# Substitutions in a minibinder against a Curtobacterium immunity protein

The target is a contact-dependent growth inhibition system immunity protein from an unclassified Curtobacterium.

Target sequence: MKPSLERLRELGALAPHVYDFLAAYFNYDWDLDYADAESLYADSLDRLRPTARDQYVAEARLLERELPDDESVLEYIYWVGAAIDFEGDFGVSPVEWLRGLVERLEHPRPLPSDHRESSSG

Starting binder sequence: SLREIVQRLVSETFDIAFEITRRVQSEEDYERVNALTDRIMALKKALGAAADDDDEAKEAIRDGLAVIKREAEELLAEVRRKN

Backbone model:
């Protein structure tokens, strides 16, 4: 069933860090900055500190429970304003995309070596 | 390049659509901005499929975005008046 606007706002308030992540990283130009979802996740999700990660995991698991079908996931992504083409960019259904997000948050890949410290701006 | 110019226009238009989405208060206006978002995504996809030297395709996409951008600006103004 298609979630109402009121429900989408409620989910956004309950999962604000995931909301901000999706809106910021999946901007329209994301596929110019990143070759694929893997590189985007490596640059963002894999870098979360443990306490921040716990918050993201809790929020993503909530979303997975509350958005159980493709229609509900698609409607949430519309509401967030994330520029995601599930089939074209990821080759998966909306529900499968959300499962993949949860799994990546739960199981981040090891960080590259610490030699990648960026210069101060 | 013409590709980079059109890509920025798509991004600008998408930014307006996202701003509308954050401000809508009715299901009707939400459906209206979702329809705009679908059209923007379709043109983004078309731009990605266009050959680098196909200026005609890129110019057609730019012209389509100009229409959508005007519609988005009008909807944003309407939603702001309701808020």

All structures and binding outcomes here are computed predictions, and none has been measured experimentally.

## The two contact helices and their connecting loop

The starting design is the initial reference, the best design so far, from which each mutant is made. The first mutant changes K to M at position 44 in binder helix 2, where the lysine lies against target Y28 and forms a salt bridge with target D31. With this substitution, the binder is predicted to end up binding far worse. No reliable bound arrangement emerges. Methionine is long but uncharged, which suggests that the charge pair matters.

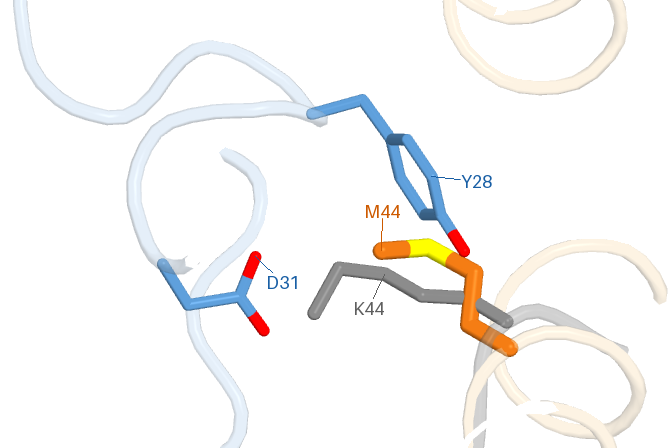
K to M at position 44, overlaid on the reference pose, with the old side chain gray, the new one orange and target Y28 and D31 blue. Each close-up shows one of several predicted models, with close polar atoms joined by dashes; the text follows the consensus of the predictions, so the two can differ.

The next mutant combines F to H at position 18 in helix 1 with D to L at position 38 in helix 2. Binder F18 rests on target G81, while binder D38 contacts and hydrogen-bonds to target Y78. The computed result is essentially unaltered binding. H18 only grazes target W79, V80 and G81, and L38 meets Y78 without the hydrogen bond. The effects may be small or may cancel, and neither substitution is kept.

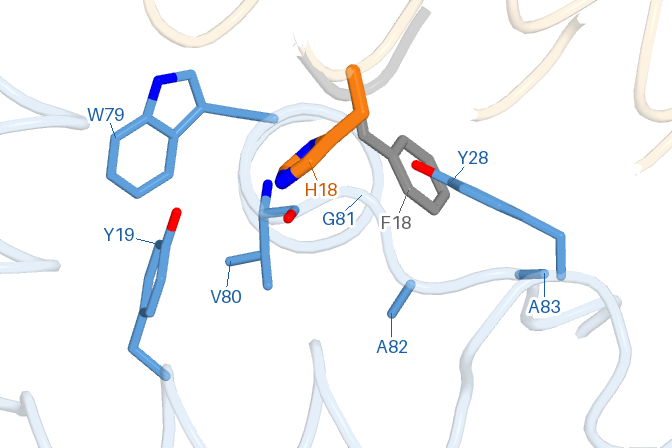
F to H at position 18, shown with target W79, V80 and G81.

Changing K to V at position 44 again replaces the lysine that meets target Y28 and D31. Assessed for binding, this mutant is expected to hold the target much less strongly than the reference. It cannot be placed on the target with confidence. Both a long and a short hydrophobic residue fare poorly here, again pointing to the positive charge.

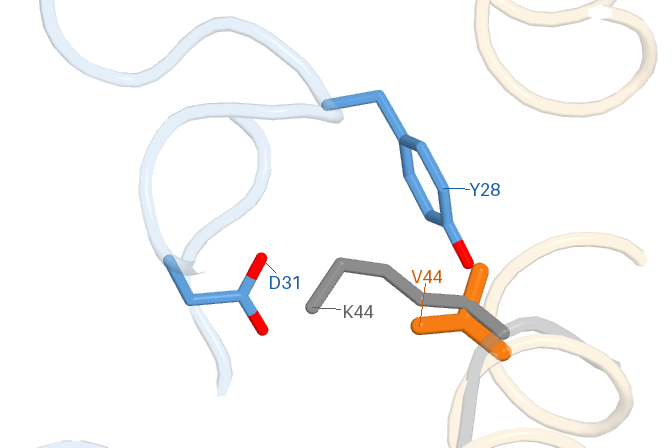
K to V at position 44, overlaid on the reference pose beside target Y28 and D31.

In the binder's connecting loop, V to Q at position 24 replaces a residue that nestles against target L5 and makes a backbone hydrogen bond to target R9. As for this mutant, predicted binding ends up far worse. Its placement is uncertain, so no new contacts can be described. A longer, polar side chain plausibly suits the neighboring leucine less well than compact valine does.

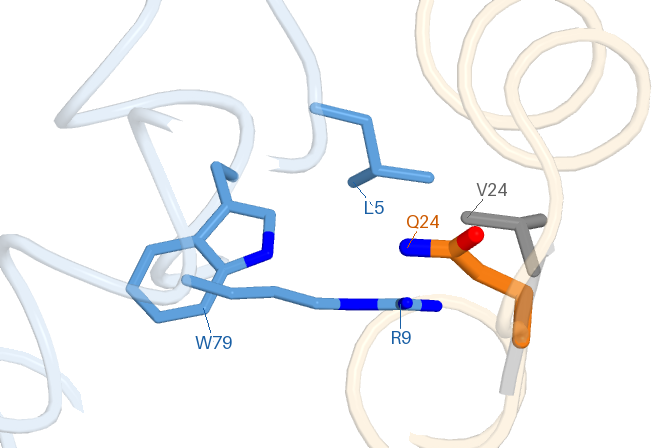
V to Q at position 24, shown with target L5, R9 and W79.

## Helix 2 and the surface around target Y78

Y to F at position 30 removes a hydroxyl from the binder. The tyrosine sits among target L5, L8 and W79 and hydrogen-bonds to the backbone of target E75 and W79. The computation gives much tighter binding, and this mutant becomes the reference. F30 gives up the hydrogen bonds, keeps the hydrophobic neighbors and adds target Y78, while binder K45 settles against target D85. Burying a hydroxyl means stripping away its water, and here the hydrogen bonds probably do not repay that cost.

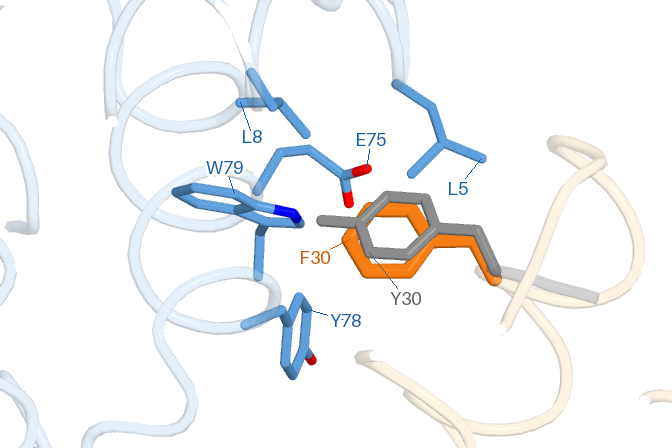
Y to F at position 30, among target L5, L8, E75, Y78 and W79.

With F30 carried forward, D to L at position 38 now appears alone, replacing the aspartate that touches and hydrogen-bonds to target Y78. This mutant is predicted to bind much less strongly than the reference. L38 scarcely reaches Y78, and binder F30 loses contact with that ring, although binder T37 gains it. The aspartate may help hold Y78 against F30. The earlier neutral result with L38 could reflect either the tyrosine then at position 30 or compensation by H18.

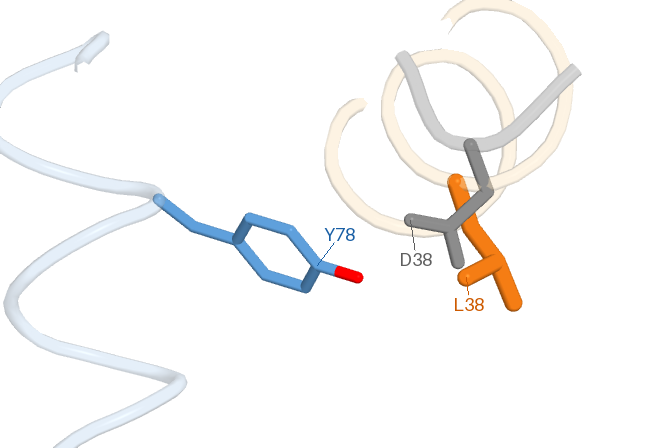
D to L at position 38, beside target Y78.

Another mutant reverses two charges, with D to R at position 38 and K to D at position 45. Binder D38 hydrogen-bonds to target Y78, and binder K45 lies against target D85 in a salt bridge. With this pair, modelled binding ends up far worse. R38 touches Y78 without the hydrogen bond, F30 again loses Y78, and D45 puts a negative charge near D85. Repulsion is a likely contributor, though the two effects cannot be separated.

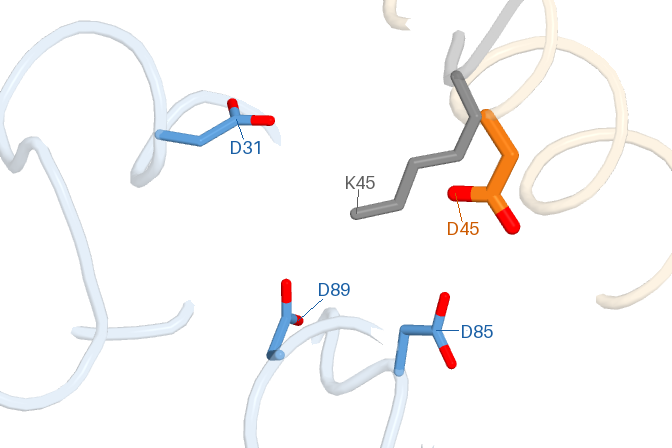
K to D at position 45, shown with target D31, D85 and D89.

M to E at position 41 comes together with I to V at position 68. Binder M41 rests on target A83, whereas I68, in binder helix 3, has no persistent target contact. Computed binding for the pair is much weaker. V68 likewise makes no lasting contact, but E41 trades the hydrophobic contact for a carboxylate near target D85. That makes glutamate the likelier cause, although an effect of V68 on the binder's fold is not excluded.

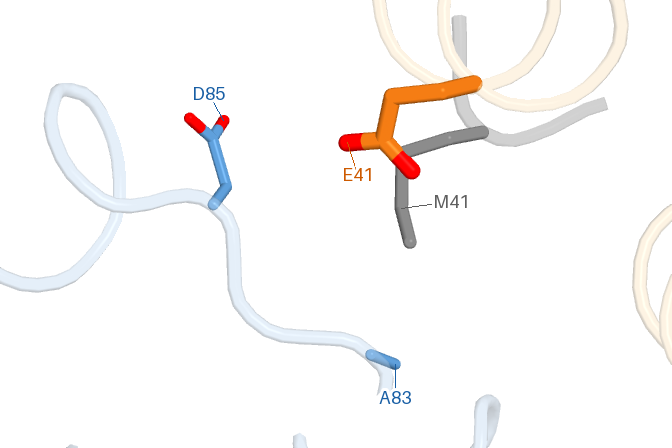
M to E at position 41, shown with target A83 and D85.

V to F at position 24 and M to F at position 41 put aromatic rings where the binder meets target L5 and R9 at the loop and target A83 along helix 2. The mutant is expected to bind far less strongly than the reference. F24 touches target L5 and W79, but its backbone hydrogen bond to R9 is gone, and binder T21 loses W79. F41 keeps A83 and adds target Y28. Extra bulk may disturb the fit despite the added contacts, with neither ring individually accountable.

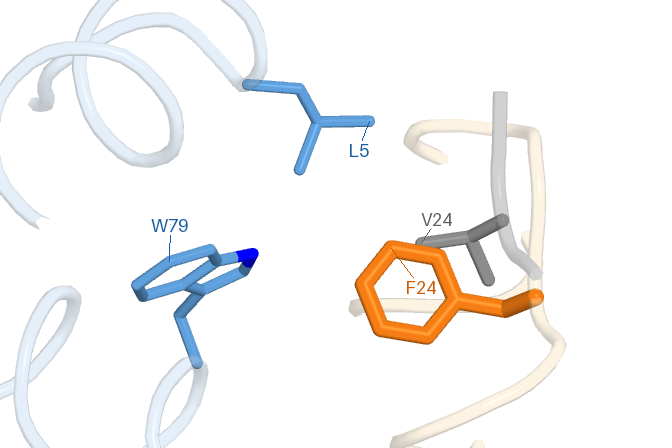
V to F at position 24, shown with target L5 and W79.

## The patch around target K2, L5 and E75

F to R at position 30 replaces the binder ring that sits among target L5, L8, Y78 and W79. As for arginine, the binder is predicted to end up binding worse. R30 leaves those neighbors, forming a salt bridge with target E75 and a hydrogen bond to the backbone of target P3, and lying against the similarly charged target K2. The new polar contacts apparently cannot offset lost packing and nearby repulsion.

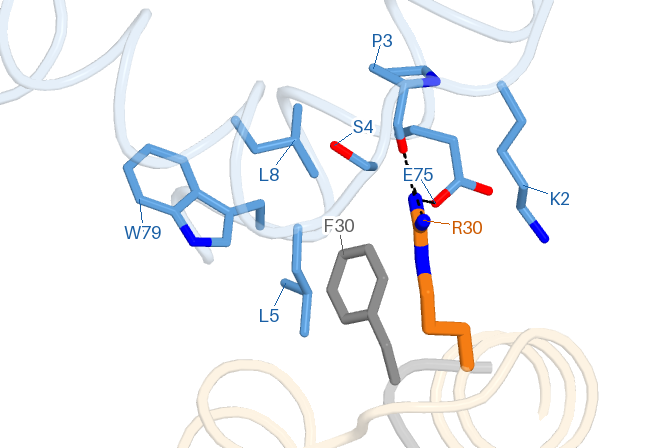
F to R at position 30, shown with target K2, P3, L5, L8, E75 and W79.

S to D at position 26 is paired with F to Y at position 30. The binder's loop serine only brushes target L5, while F30 occupies the hydrophobic patch. The calculation yields much weaker binding. D26 remains peripheral, and Y30 recovers its hydrogen bonds to the target backbone while losing target Y78. Given the earlier direct comparison of the two rings, tyrosine could explain the decline, leaving the effect of D26 unknown.

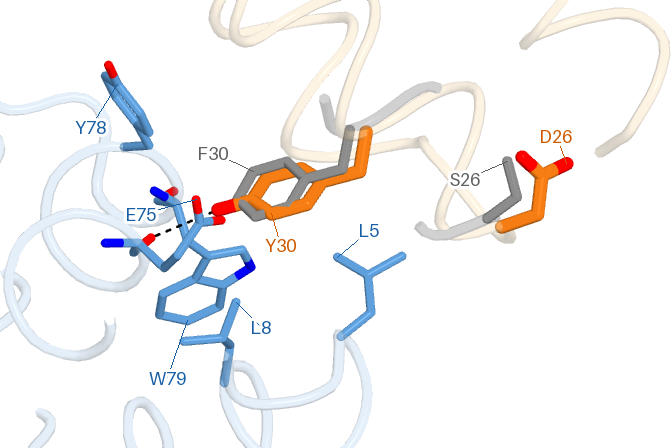
F to Y at position 30 and S to D at position 26, with target L5, L8, E75, Y78 and W79.

E to Q at position 27 and N to R at position 34 both lie in helix 2. Binder E27 touches target S4 and hydrogen-bonds to the backbone of target L5, and binder N34 leans on target Y78. This mutant is modelled as binding far less strongly than the reference. Q27 keeps the hydrogen bond but loses S4. R34 retains Y78 and pairs with target E75, yet approaches the positive target K2, whose salt bridge with binder E31 disappears. Disruption of this charge network may contribute, though neither substitution is tested alone.

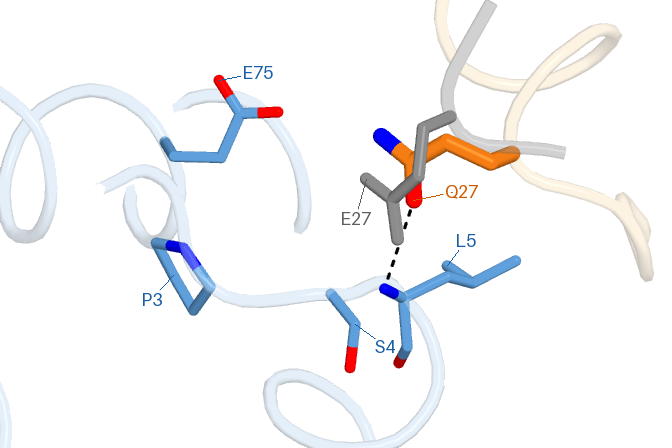
E to Q at position 27, shown with target P3, S4, L5 and E75.

## The aromatic contacts and their neighbors on both helices

F to E at position 14 accompanies Q to S at position 25. Binder F14, in helix 1, lies against target Y28, and binder Q25, in the loop, skims target L5 and R9. With these substitutions, predicted binding ends up worse. S25 stays just as marginal, while E14 still meets Y28 but brings its charge near target D29. Exchanging a ring for an acid beside another acid is the more plausible cause.

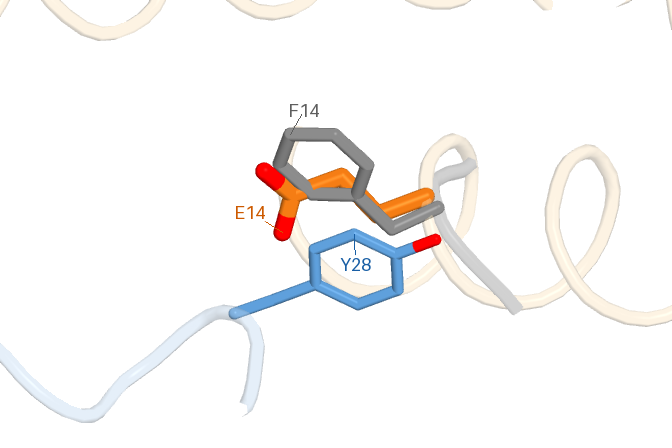
F to E at position 14, beside target Y28.

N to V at position 34 replaces the binder amide resting on target Y78. Computed binding is weaker. V34 still contacts Y78, and binder T37 joins it, while binder K45 loses its close packing with target D85. These contacts do not clearly explain the result.

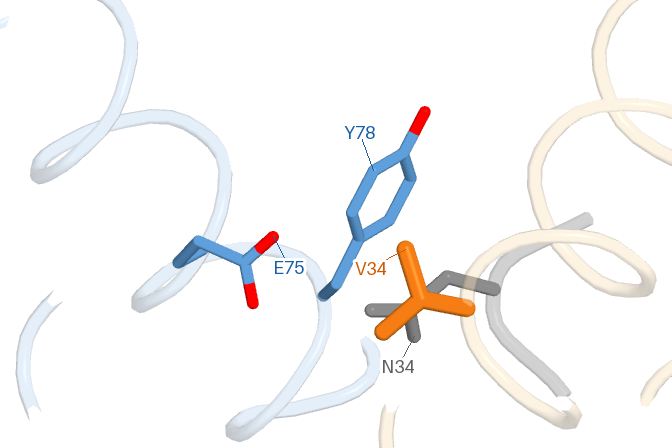
N to V at position 34, shown with target E75 and Y78.

F to R at position 30 is next combined with K to H at position 45, replacing both the ring in the hydrophobic patch and the salt-bridge partner of target D85. The mutant is predicted to bind much less strongly than the reference. R30 again engages target K2, P3 and E75, this time also touching target L5 and L8, and H45 hydrogen-bonds to D85. The decline is larger than with R30 alone, suggesting that a mostly neutral histidine is a poor replacement for lysine.

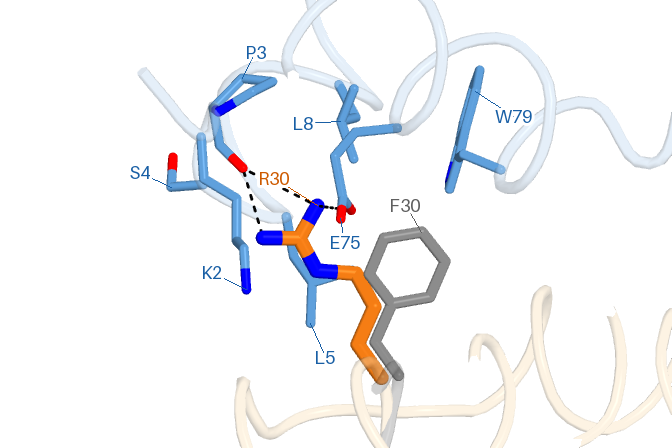
F to R at position 30, among target K2, P3, L5, L8, E75 and W79.

F to N at position 30 puts a small amide in place of the binder ring that contacts target L5, L8, Y78 and W79. As for asparagine, modelled binding ends up far worse. N30 reaches only L5, probably leaving the patch poorly filled. Like tyrosine and arginine, it brings a polar group to a site that seems to prefer none.

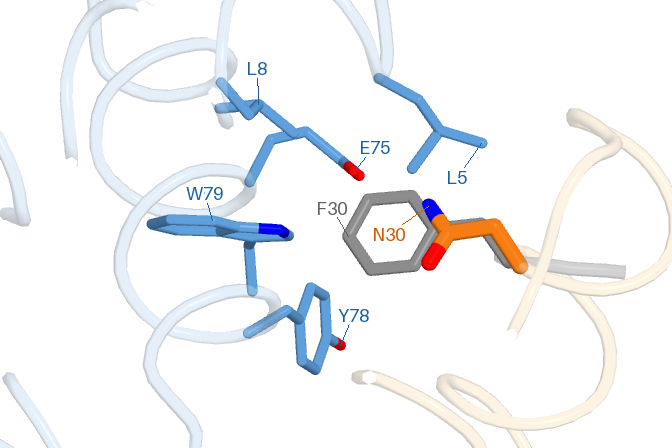
F to N at position 30, shown with target L5, L8, E75, Y78 and W79.

V to G at position 10 and F to S at position 18 both shrink residues in helix 1. In the reference, binder V10 has no lasting target contact, and binder F18 rests on target G81. The computation gives tighter binding, and this mutant becomes the reference. G10 and S18 only graze target Y28 and G81, respectively, but binder F14 now also reaches target G81 and A83, and binder Q7 gains a hydrogen bond to target D29. Reduced bulk may let the helix settle more favorably, although neither substitution can be credited alone.

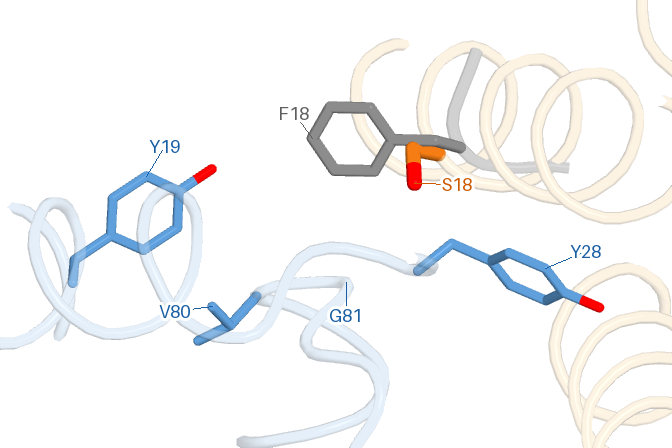
F to S at position 18, shown with target Y19, Y28, V80 and G81.

## The interface as a whole

The best design overall carries V to G at position 10, F to S at position 18 and Y to F at position 30. Its interface is modelled with confidence, and it is predicted to bind far better than the starting design.

Final binder sequence: SLREIVQRLGSETFDIASEITRRVQSEEDFERVNALTDRIMALKKALGAAADDDDEAKEAIRDGLAVIKREAEELLAEVRRKN

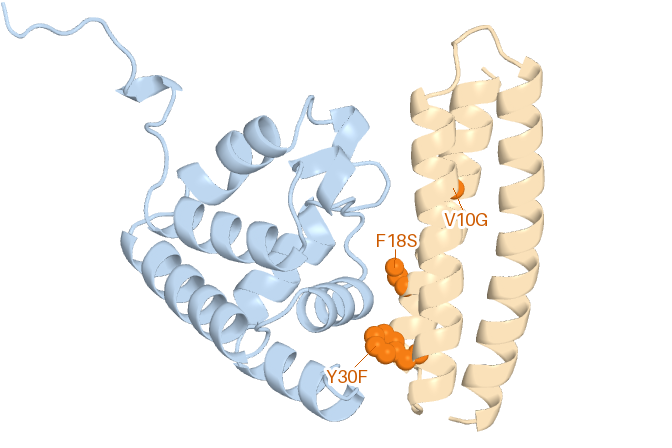
The whole final complex, with the target pale blue, the binder pale orange and the side chains that differ from the start as orange spheres.

The predictions favor a nonpolar aromatic ring at binder position 30, set among target L5, L8, Y78 and W79, with compact valine nearby at position 24. Along helix 2, they favor asparagine at 34 and hydrogen-bonding aspartate at 38 against target Y78, methionine at 41 on target A83 and I84, and lysines at 44 and 45 opposite target D31 and D85. Binder E27 and E31 engage the target's N-terminal segment. On helix 1, the preferred arrangement has F14 against target Y28, G81 and A83, flanked by small residues at 10 and 18. The evidence is most direct for positions 24, 30, 34, 38 and 44, each of which is substituted alone.

The predictions disfavor polar or charged groups at position 30, an uncharged residue at 44 and larger side chains at 24. Mutants that place acids near target D29 or D85, or arginine near target K2, also fare poorly in the models. A new hydrogen bond or salt bridge is not expected to help when it comes at the expense of hydrophobic fit or brings like charges together.